A phenylalanine on a helix was the only aromatic residue in the site studied on the target, a UrcA family protein from Sphingomonas. The binder was an 85-residue minibinder.

Target sequence: MILVSLMLALALAPPPSNGTPPAKAAWESCLQTFAQVESLGSKSDVTIAVGALAACSSDRDRYTKSLIREAGASPQTGQTAIERAQKQIAADQRDLTIRLLSFIRRARRT

Starting binder sequence: NPKRRRLQRQIRRKRREIARRIRAVAASGLPKDEKRAAMIDLLKEMLRYVMQFVQRNDPDDDILLAHGLAQVGIPIALAKYYLAQ

Predicted starting complex, target first:
């Protein structure tokens, strides 16, 4: 049971990539874990995804802070580090939401 | 890192508690829809515990957070097994 459960959890996790910051990966992992739990119930895929974004906001905030720290090490282009990080977060959230909806739909087909 | 290992052990203890309670729900005489709802509530409790525990104890430790989230996967798989019976 435990070994099968661990293998299943690892198989459902997004693959690591060289370009994925650890904080972003943790944020997506939170979204997918929340969605796995809610997928056992009757809520729509969209309702689950919206709930996941709310439940995992602390991981989003951690990632935002890491982006601000990285941007502070670079020359300014007329935008604040906060504004650049917020633009990146918005783009990443859109991408992660699309991936999360696909993840939920796959999980529910099995 | 002895602090992280201690915190990881506490998370595993909670996982074992949640797994015991899932098995108790599975063994109960409840209708299947009520078993499903109770198991979902237990899994939400586990996830909330992990998020709050990491935030309280070491909010910037990505390894601890990843460990905790992986631990939630184990009782999820257990619940799926019983609900498929």
């Amino acid at each position: 049971m435990i070994l099968v459960s661990l293998m299943l959890a690892l198989a459902l996790a997004p693959p690591p990539s060289n370009g994925t910051p650890p904080a972003k990966a943790a944020w997506e992992s939170c979204l997918q874990t929340f969605a796995q739990v809610e997928s056992l119930g009757s809520k729509s895929d969209v309702t689950i995804a919206v709930g996941a974004l709310a439940a995992c906001s602390s991981d989003r905030d951690r990632y935002t802070k890491s982006l601000i720290r990285e941007a502070g090490a670079s020359p300014q282009t007329g935008q604040t580090a906060i504004e650049r990080a917020q633009k990146q977060i918005a783009a990443d959230q859109r991408d992660l939401t699309i991936r999360l909806l696909s993840f939920i739909r796959r999980a529910r087909r099995t | 890192n002895p602090k992280r290992r201690r915190l990881q052990r506490q998370i595993r203890r909670k996982r074992r508690e949640i797994a015991r309670r899932i098995r108790a729900v599975a063994a109960s005489g409840l209708p299947k829809d009520e078993k499903r709802a109770a198991m979902i509530d237990l899994l939400k409790e586990m996830l909330r515990y992990v998020m709050q525990f990491v935030q309280r104890n070491d909010p910037d430790d990505d390894i601890l957070l990843a460990h905790g989230l992986a631990q939630v996967g184990i009782p999820i798989a257990l619940a799926k097994y019983y609900l498929a019976q």

All structures and outcomes described here came from prediction, not from measurement. Each variant carried mutations in the binder and was compared with its parent, the best design up to that point.

In the starting model, I40, L43, L47 and M51 of binder helix 2 lay against target L40, V37, F34 and C30, respectively. Binder helix 3 placed L69, V72 and I76 along the target helix from S29 to V37. Salt bridges joined binder K44 to target E38 and binder D62 to target R62.

The variant with L78->E and Y81->E had reduced predicted binding. In the parent, Y81 of helix 3 rested on target M1, while L78 had no stable partner. The variant could not be placed reliably on the target, so the contacts did not show whether added charge or lost nonpolar surface was responsible. The starting design remained the parent.

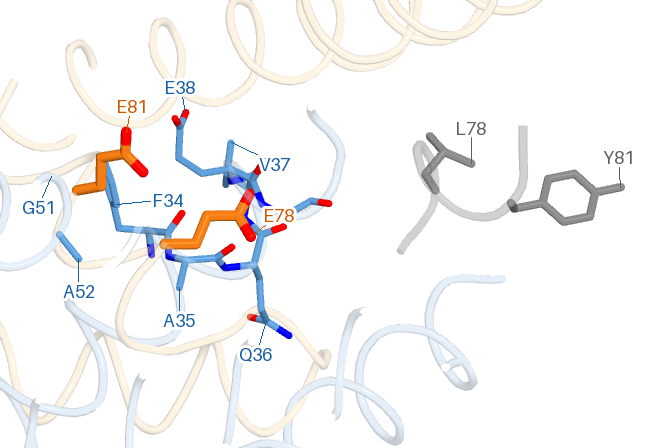
L78->E and Y81->E are overlaid on the parent's pose near target F34 to S39, with old side chains gray, new ones orange and target residues blue. Here and below, any dashes link polar atoms that lie close in one sampled model; the discussion ignores those that don't recur across predictions.

K44->R together with L47->F made the modelled interaction much stronger. The arginine kept the lysine's salt bridge to target E38 and likewise sat near the positive charge of target K43. Where the leucine had met only target F34, the phenylalanine reached C30, T33, F34 and A55. The broad ring probably filled this largely nonpolar patch better, although neither mutation was tested alone. Binder L69 also gained target T33, and binder A77 lost target S5. This variant became the parent.

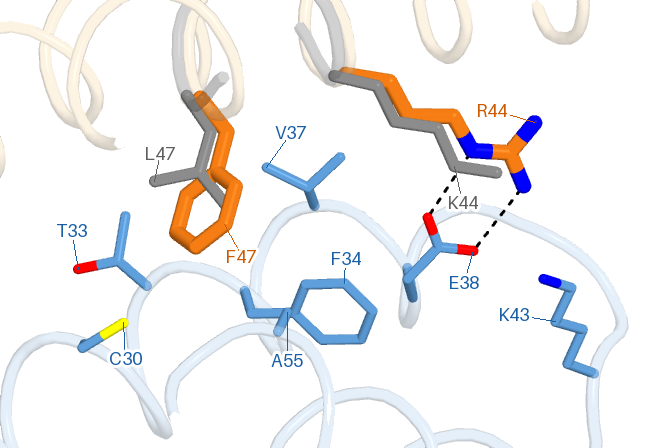
L47->F and K44->R are shown with target C30, T33, F34, E38, K43 and A55.

Predicted binding fell sharply with R44->D and Y81->W. The aspartate replaced the salt bridge to target E38 with two neighbouring negative charges, whereas neither aromatic residue at binder position 81 held a lasting contact. Repulsion at position 44 was therefore the likelier cause.

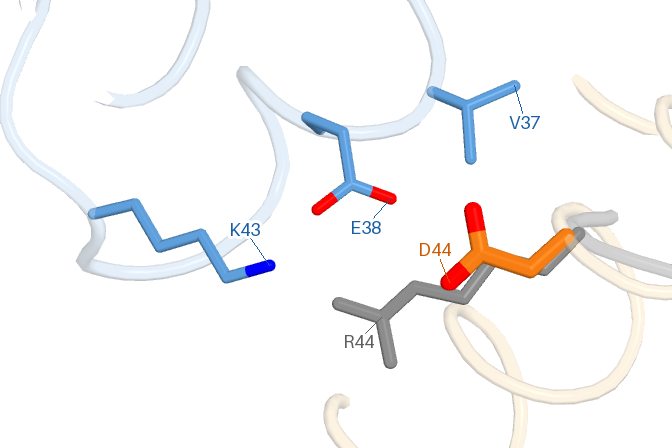
R44->D is shown with target V37, E38 and K43.

Combining F47->Y with M51->F gave a far weaker modelled interaction. The tyrosine stayed against target T33 and F34 but lost C30 and A55, and binder F51 contacted target C30 as the methionine had. The added hydroxyl may have been hard to bury, or a second ring one helical turn away may have crowded the first.

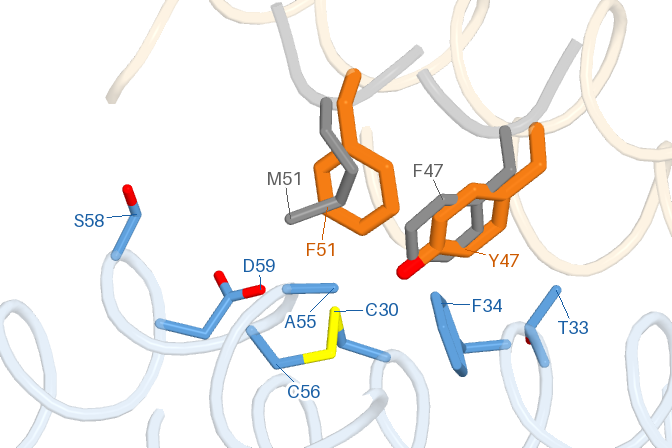
F47->Y and M51->F appear beside target C30, T33, F34, A55 and D59.

When F47->Y was paired with K80->L, predicted binding was again greatly reduced. The parent's F47 had covered the patch around target F34 and its K80 had leaned on target L40, but the variant gave no dependable pose. The tyrosine common to this variant and the preceding one suggested that the patch tolerated a hydroxyl poorly.

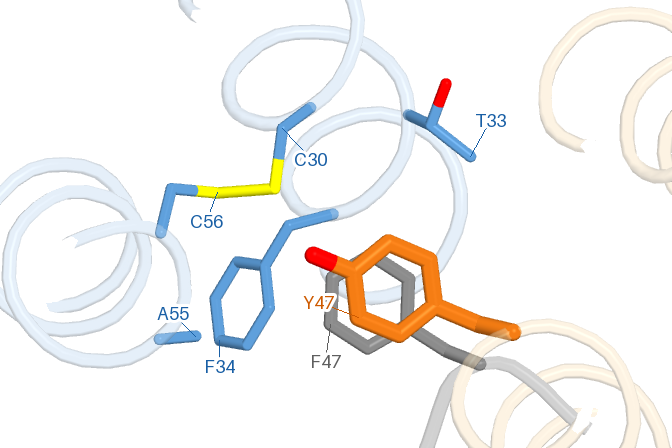
F47->Y is shown with target C30, T33, F34, A55 and C56.

Q55->H and P59->D weakened the modelled interaction considerably. Binder Q55 had only grazed target S58, while P59, in the loop between helices 2 and 3, had made a backbone hydrogen bond to target R62. Neither replacement kept a contact, the pose shifted, and binder F47 lost target A55. The rigid proline may have held the loop in a shape suited to that bond.

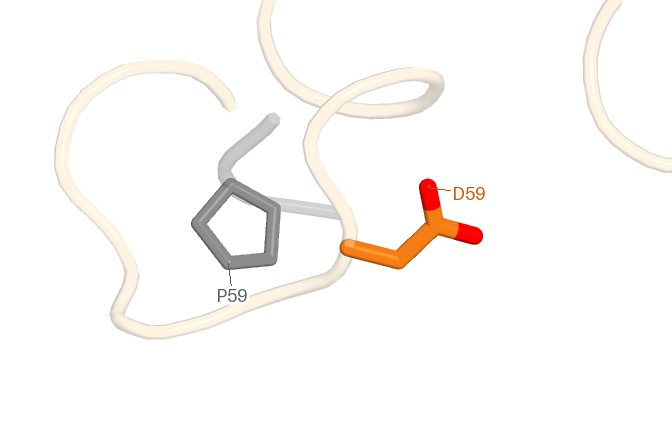
P59->D is shown with the parent overlaid on the variant's pose and no target residue near enough to draw.

A large loss of predicted binding followed F47->H and I76->E. Binder F47 had sat in the patch around target F34, and binder I76 against target Q36 and V37. The variant adopted a different pose in which neither new residue engaged the target, consistent with the cost of burying polar or charged groups on a nonpolar face.

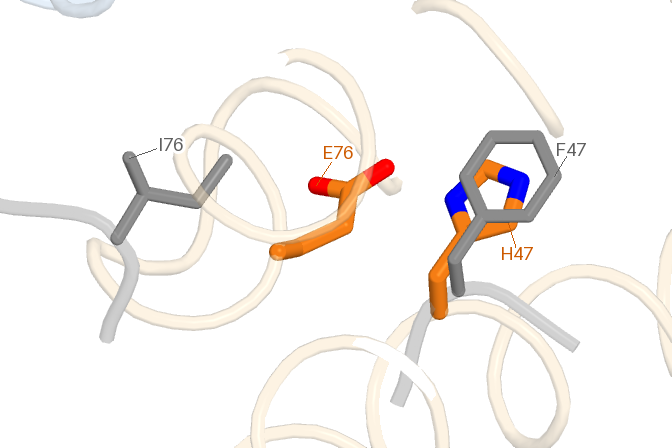
F47->H and I76->E are shown with the parent overlaid on the variant's pose and no target residue in drawing range.

With L69->M and V72->N, the modelled interaction became much weaker. In the parent, L69 spanned target S29, C30 and T33, and V72 also met target T33. The variant's placement was too uncertain to assign contacts. A flexible methionine and a polar asparagine, which also favours helices poorly, may have loosened the fit of helix 3.

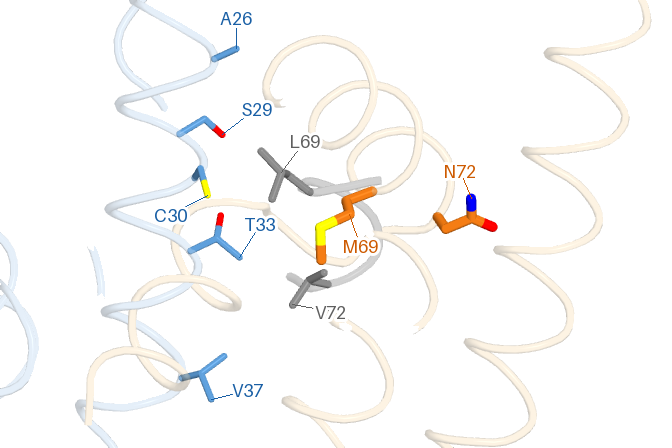
L69->M and V72->N are overlaid on the parent's pose beside target A26, S29, C30, T33 and V37.

D58->A and K80->Q improved predicted binding. Binder loop position 58 had no persistent contact before or after, the glutamine only brushed target L40 where the lysine had lain against it, and binder F47 lost target A55. These contacts did not explain the gain. Both mutations were carried forward.

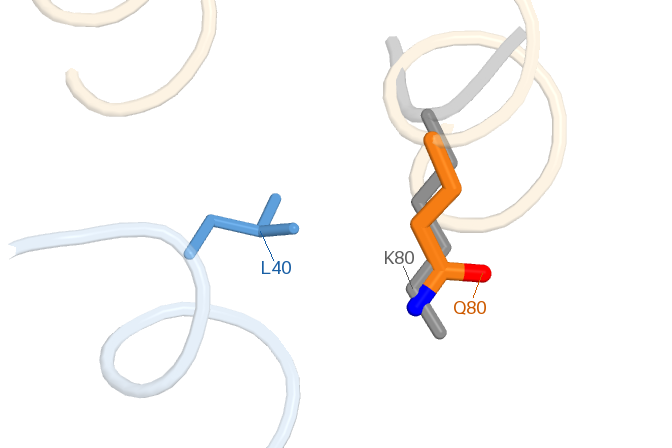
K80->Q is shown with target L40.

The pair P59->V and A79->L left the modelled interaction far weaker. The valine retained the backbone hydrogen bond to target R62, and the leucine settled against target L40, which the alanine had scarcely reached. No lost contact accounted for the result, although a less rigid loop would fit both replacements of binder P59.

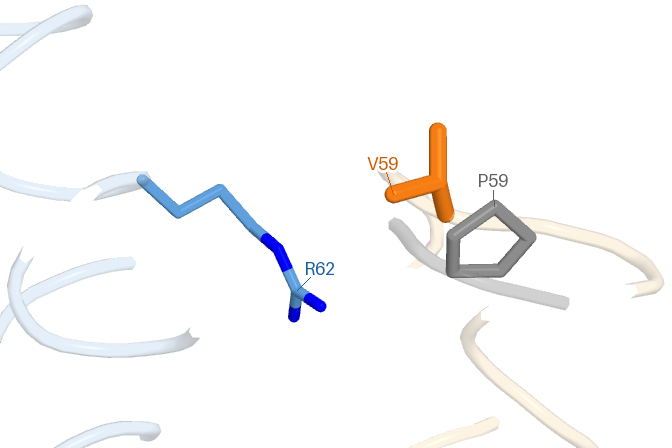
P59->V is shown with target R62.

R44->D with F47->N greatly reduced predicted binding. The parent's arginine had paired with target E38, and its phenylalanine had covered target C30, T33 and F34. No reliable pose emerged for the variant, presumably because it combined a repulsive charge with a small polar side chain in place of the ring.

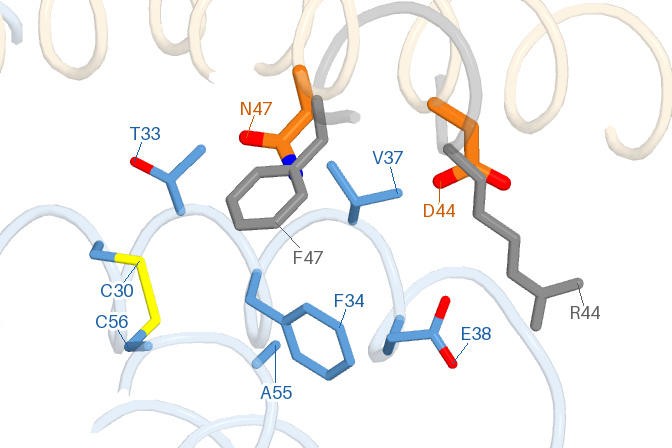
F47->N and R44->D appear with target C30, T33, F34, V37 and E38.

The modelled interaction also weakened greatly with L43->A and F47->L. The mutations shrank the side chains that had rested on target V37 and on the patch around target F34, and the variant's position could not be established. Leucine at binder position 47 had supported a pose in the starting design, so trimming both sites together may have removed too much nonpolar surface.

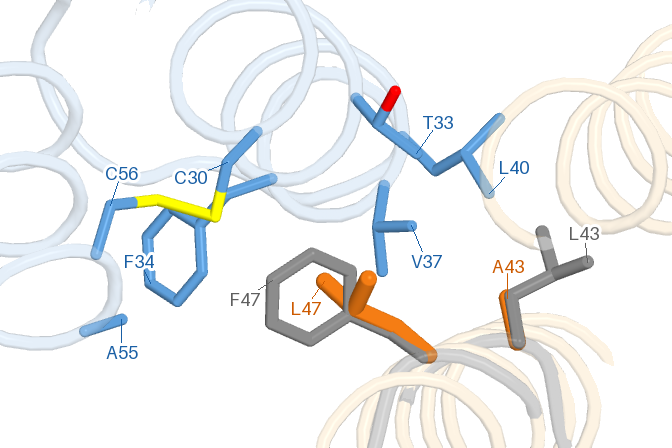
F47->L and L43->A appear with target C30, T33, F34, V37 and L40.

D62->I and Y81->M strengthened the modelled interaction. In the parent, D62 of helix 3 touched only target P22 and no longer showed its initial salt bridge. The isoleucine lay against target P22, A23 and R62, suggesting that a branched nonpolar side chain suited the proline ring, the alanine methyl and perhaps the arginine's aliphatic stem. Binder position 81 had no stable contact in either form, but a contribution from it could not be excluded. This variant became the parent.

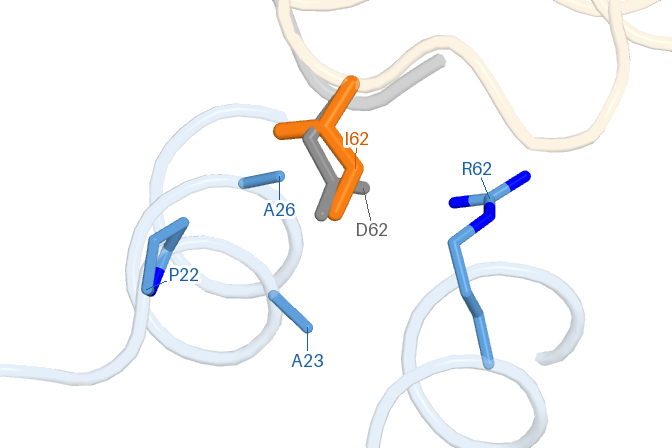
D62->I is shown with target P22, A23, A26 and R62.

Predicted binding dropped steeply with L43->F and L65->M. The phenylalanine added target L40 to the leucine's contact with target V37. The methionine rested on target D59, where binder L65 had only skimmed target A26, D59 and R62. Binder F47 regained target A55, but binder R36 lost a hydrogen bond to the backbone of target L40, and binder I62 lost target R62. The new side chains may have gained local contact at the expense of both ends of the interface.

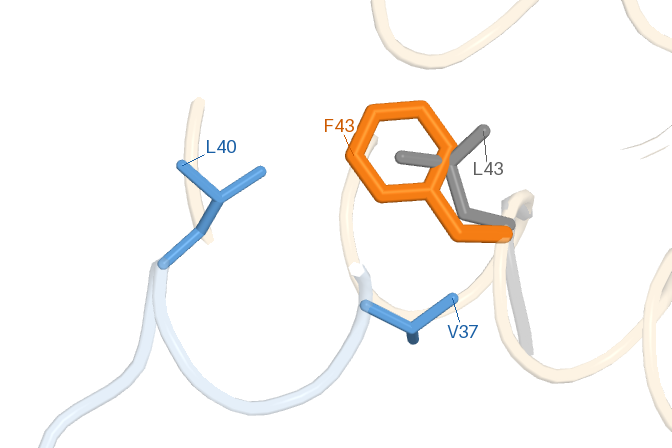
L43->F is shown beside target V37 and L40, with the parent overlaid on the variant's pose.

A66->N and Q80->K left predicted binding essentially unchanged. The asparagine made glancing contact with target A26 and S29, which the alanine had lacked. The restored lysine lay more fully on target L40 than the glutamine had, and binder F47 again reached target A55. These additions brought no evident net benefit, and the parent was retained.

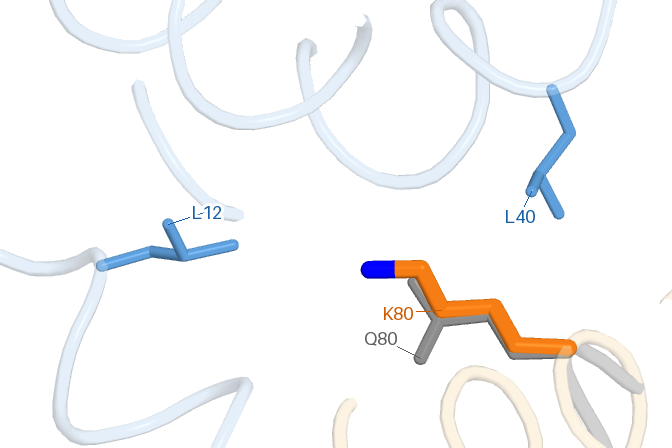
Q80->K is shown beside target L12 and L40, with the parent overlaid on the variant's pose.

With M51->K and Y82->L, the modelled interaction was about as strong as the parent's. The lysine preserved the methionine's contact with target C30 and added a hydrogen bond to target S58 and a salt bridge to target D59. Neither residue at binder position 82 engaged the target consistently. The cost of stripping water from the lysine may have offset its new bonds, and the mutations were not kept.

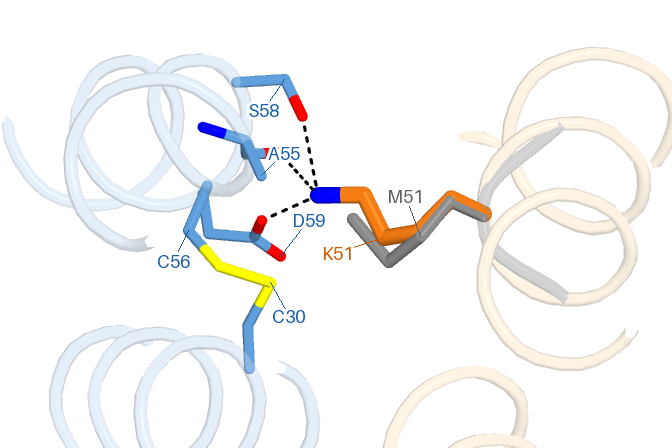
M51->K is shown beside target C30, S58 and D59, with the parent overlaid on the variant's pose.

The best design overall carried K44->R, L47->F, D58->A, D62->I, K80->Q and Y81->M. Its interface was modelled with confidence, and its predicted binding was greatly improved over that of the starting design.

Final binder sequence: NPKRRRLQRQIRRKRREIARRIRAVAASGLPKDEKRAAMIDLLREMFRYVMQFVQRNAPDDIILLAHGLAQVGIPIALAQMYLAQ

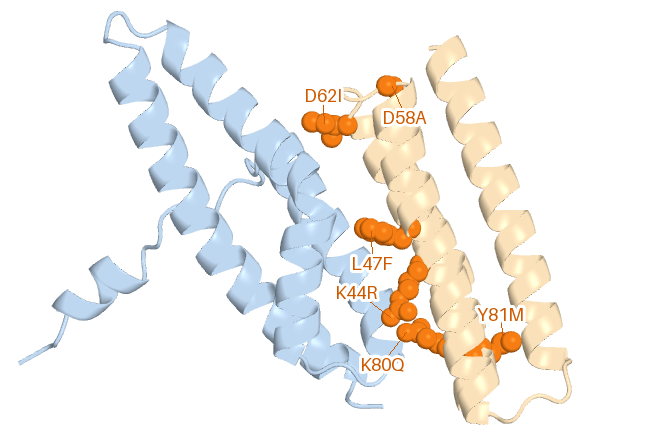
The final complex is shown with the target pale blue, the binder pale orange and the side chains that differ from the start as orange spheres.

Because mutations came in pairs, the preferences of single positions remained inferences. The predictions favoured a nonpolar binder face centred on F47, with its unsubstituted ring against target C30, T33 and F34. Aliphatic side chains at binder I40, L43, L69, V72 and I76 covered the target helix from S29 to L40, and binder I62 extended this surface to target P22, A23 and R62. Around that face, the favoured design had a positive residue, R44, opposite target E38, a hydrogen bond from binder R36 to the backbone of target L40, and a loop proline, P59, whose backbone bonded to target R62. Binder position 51 accommodated methionine or lysine against target C30.

The predictions disfavoured binders with an acidic residue at position 44, a polar or smaller side chain at 47, polar residues at 72 or 76, a much smaller or bulkier residue at 43, or a replacement for the proline at 59. Extra contacts alone did not ensure a stronger modelled interaction.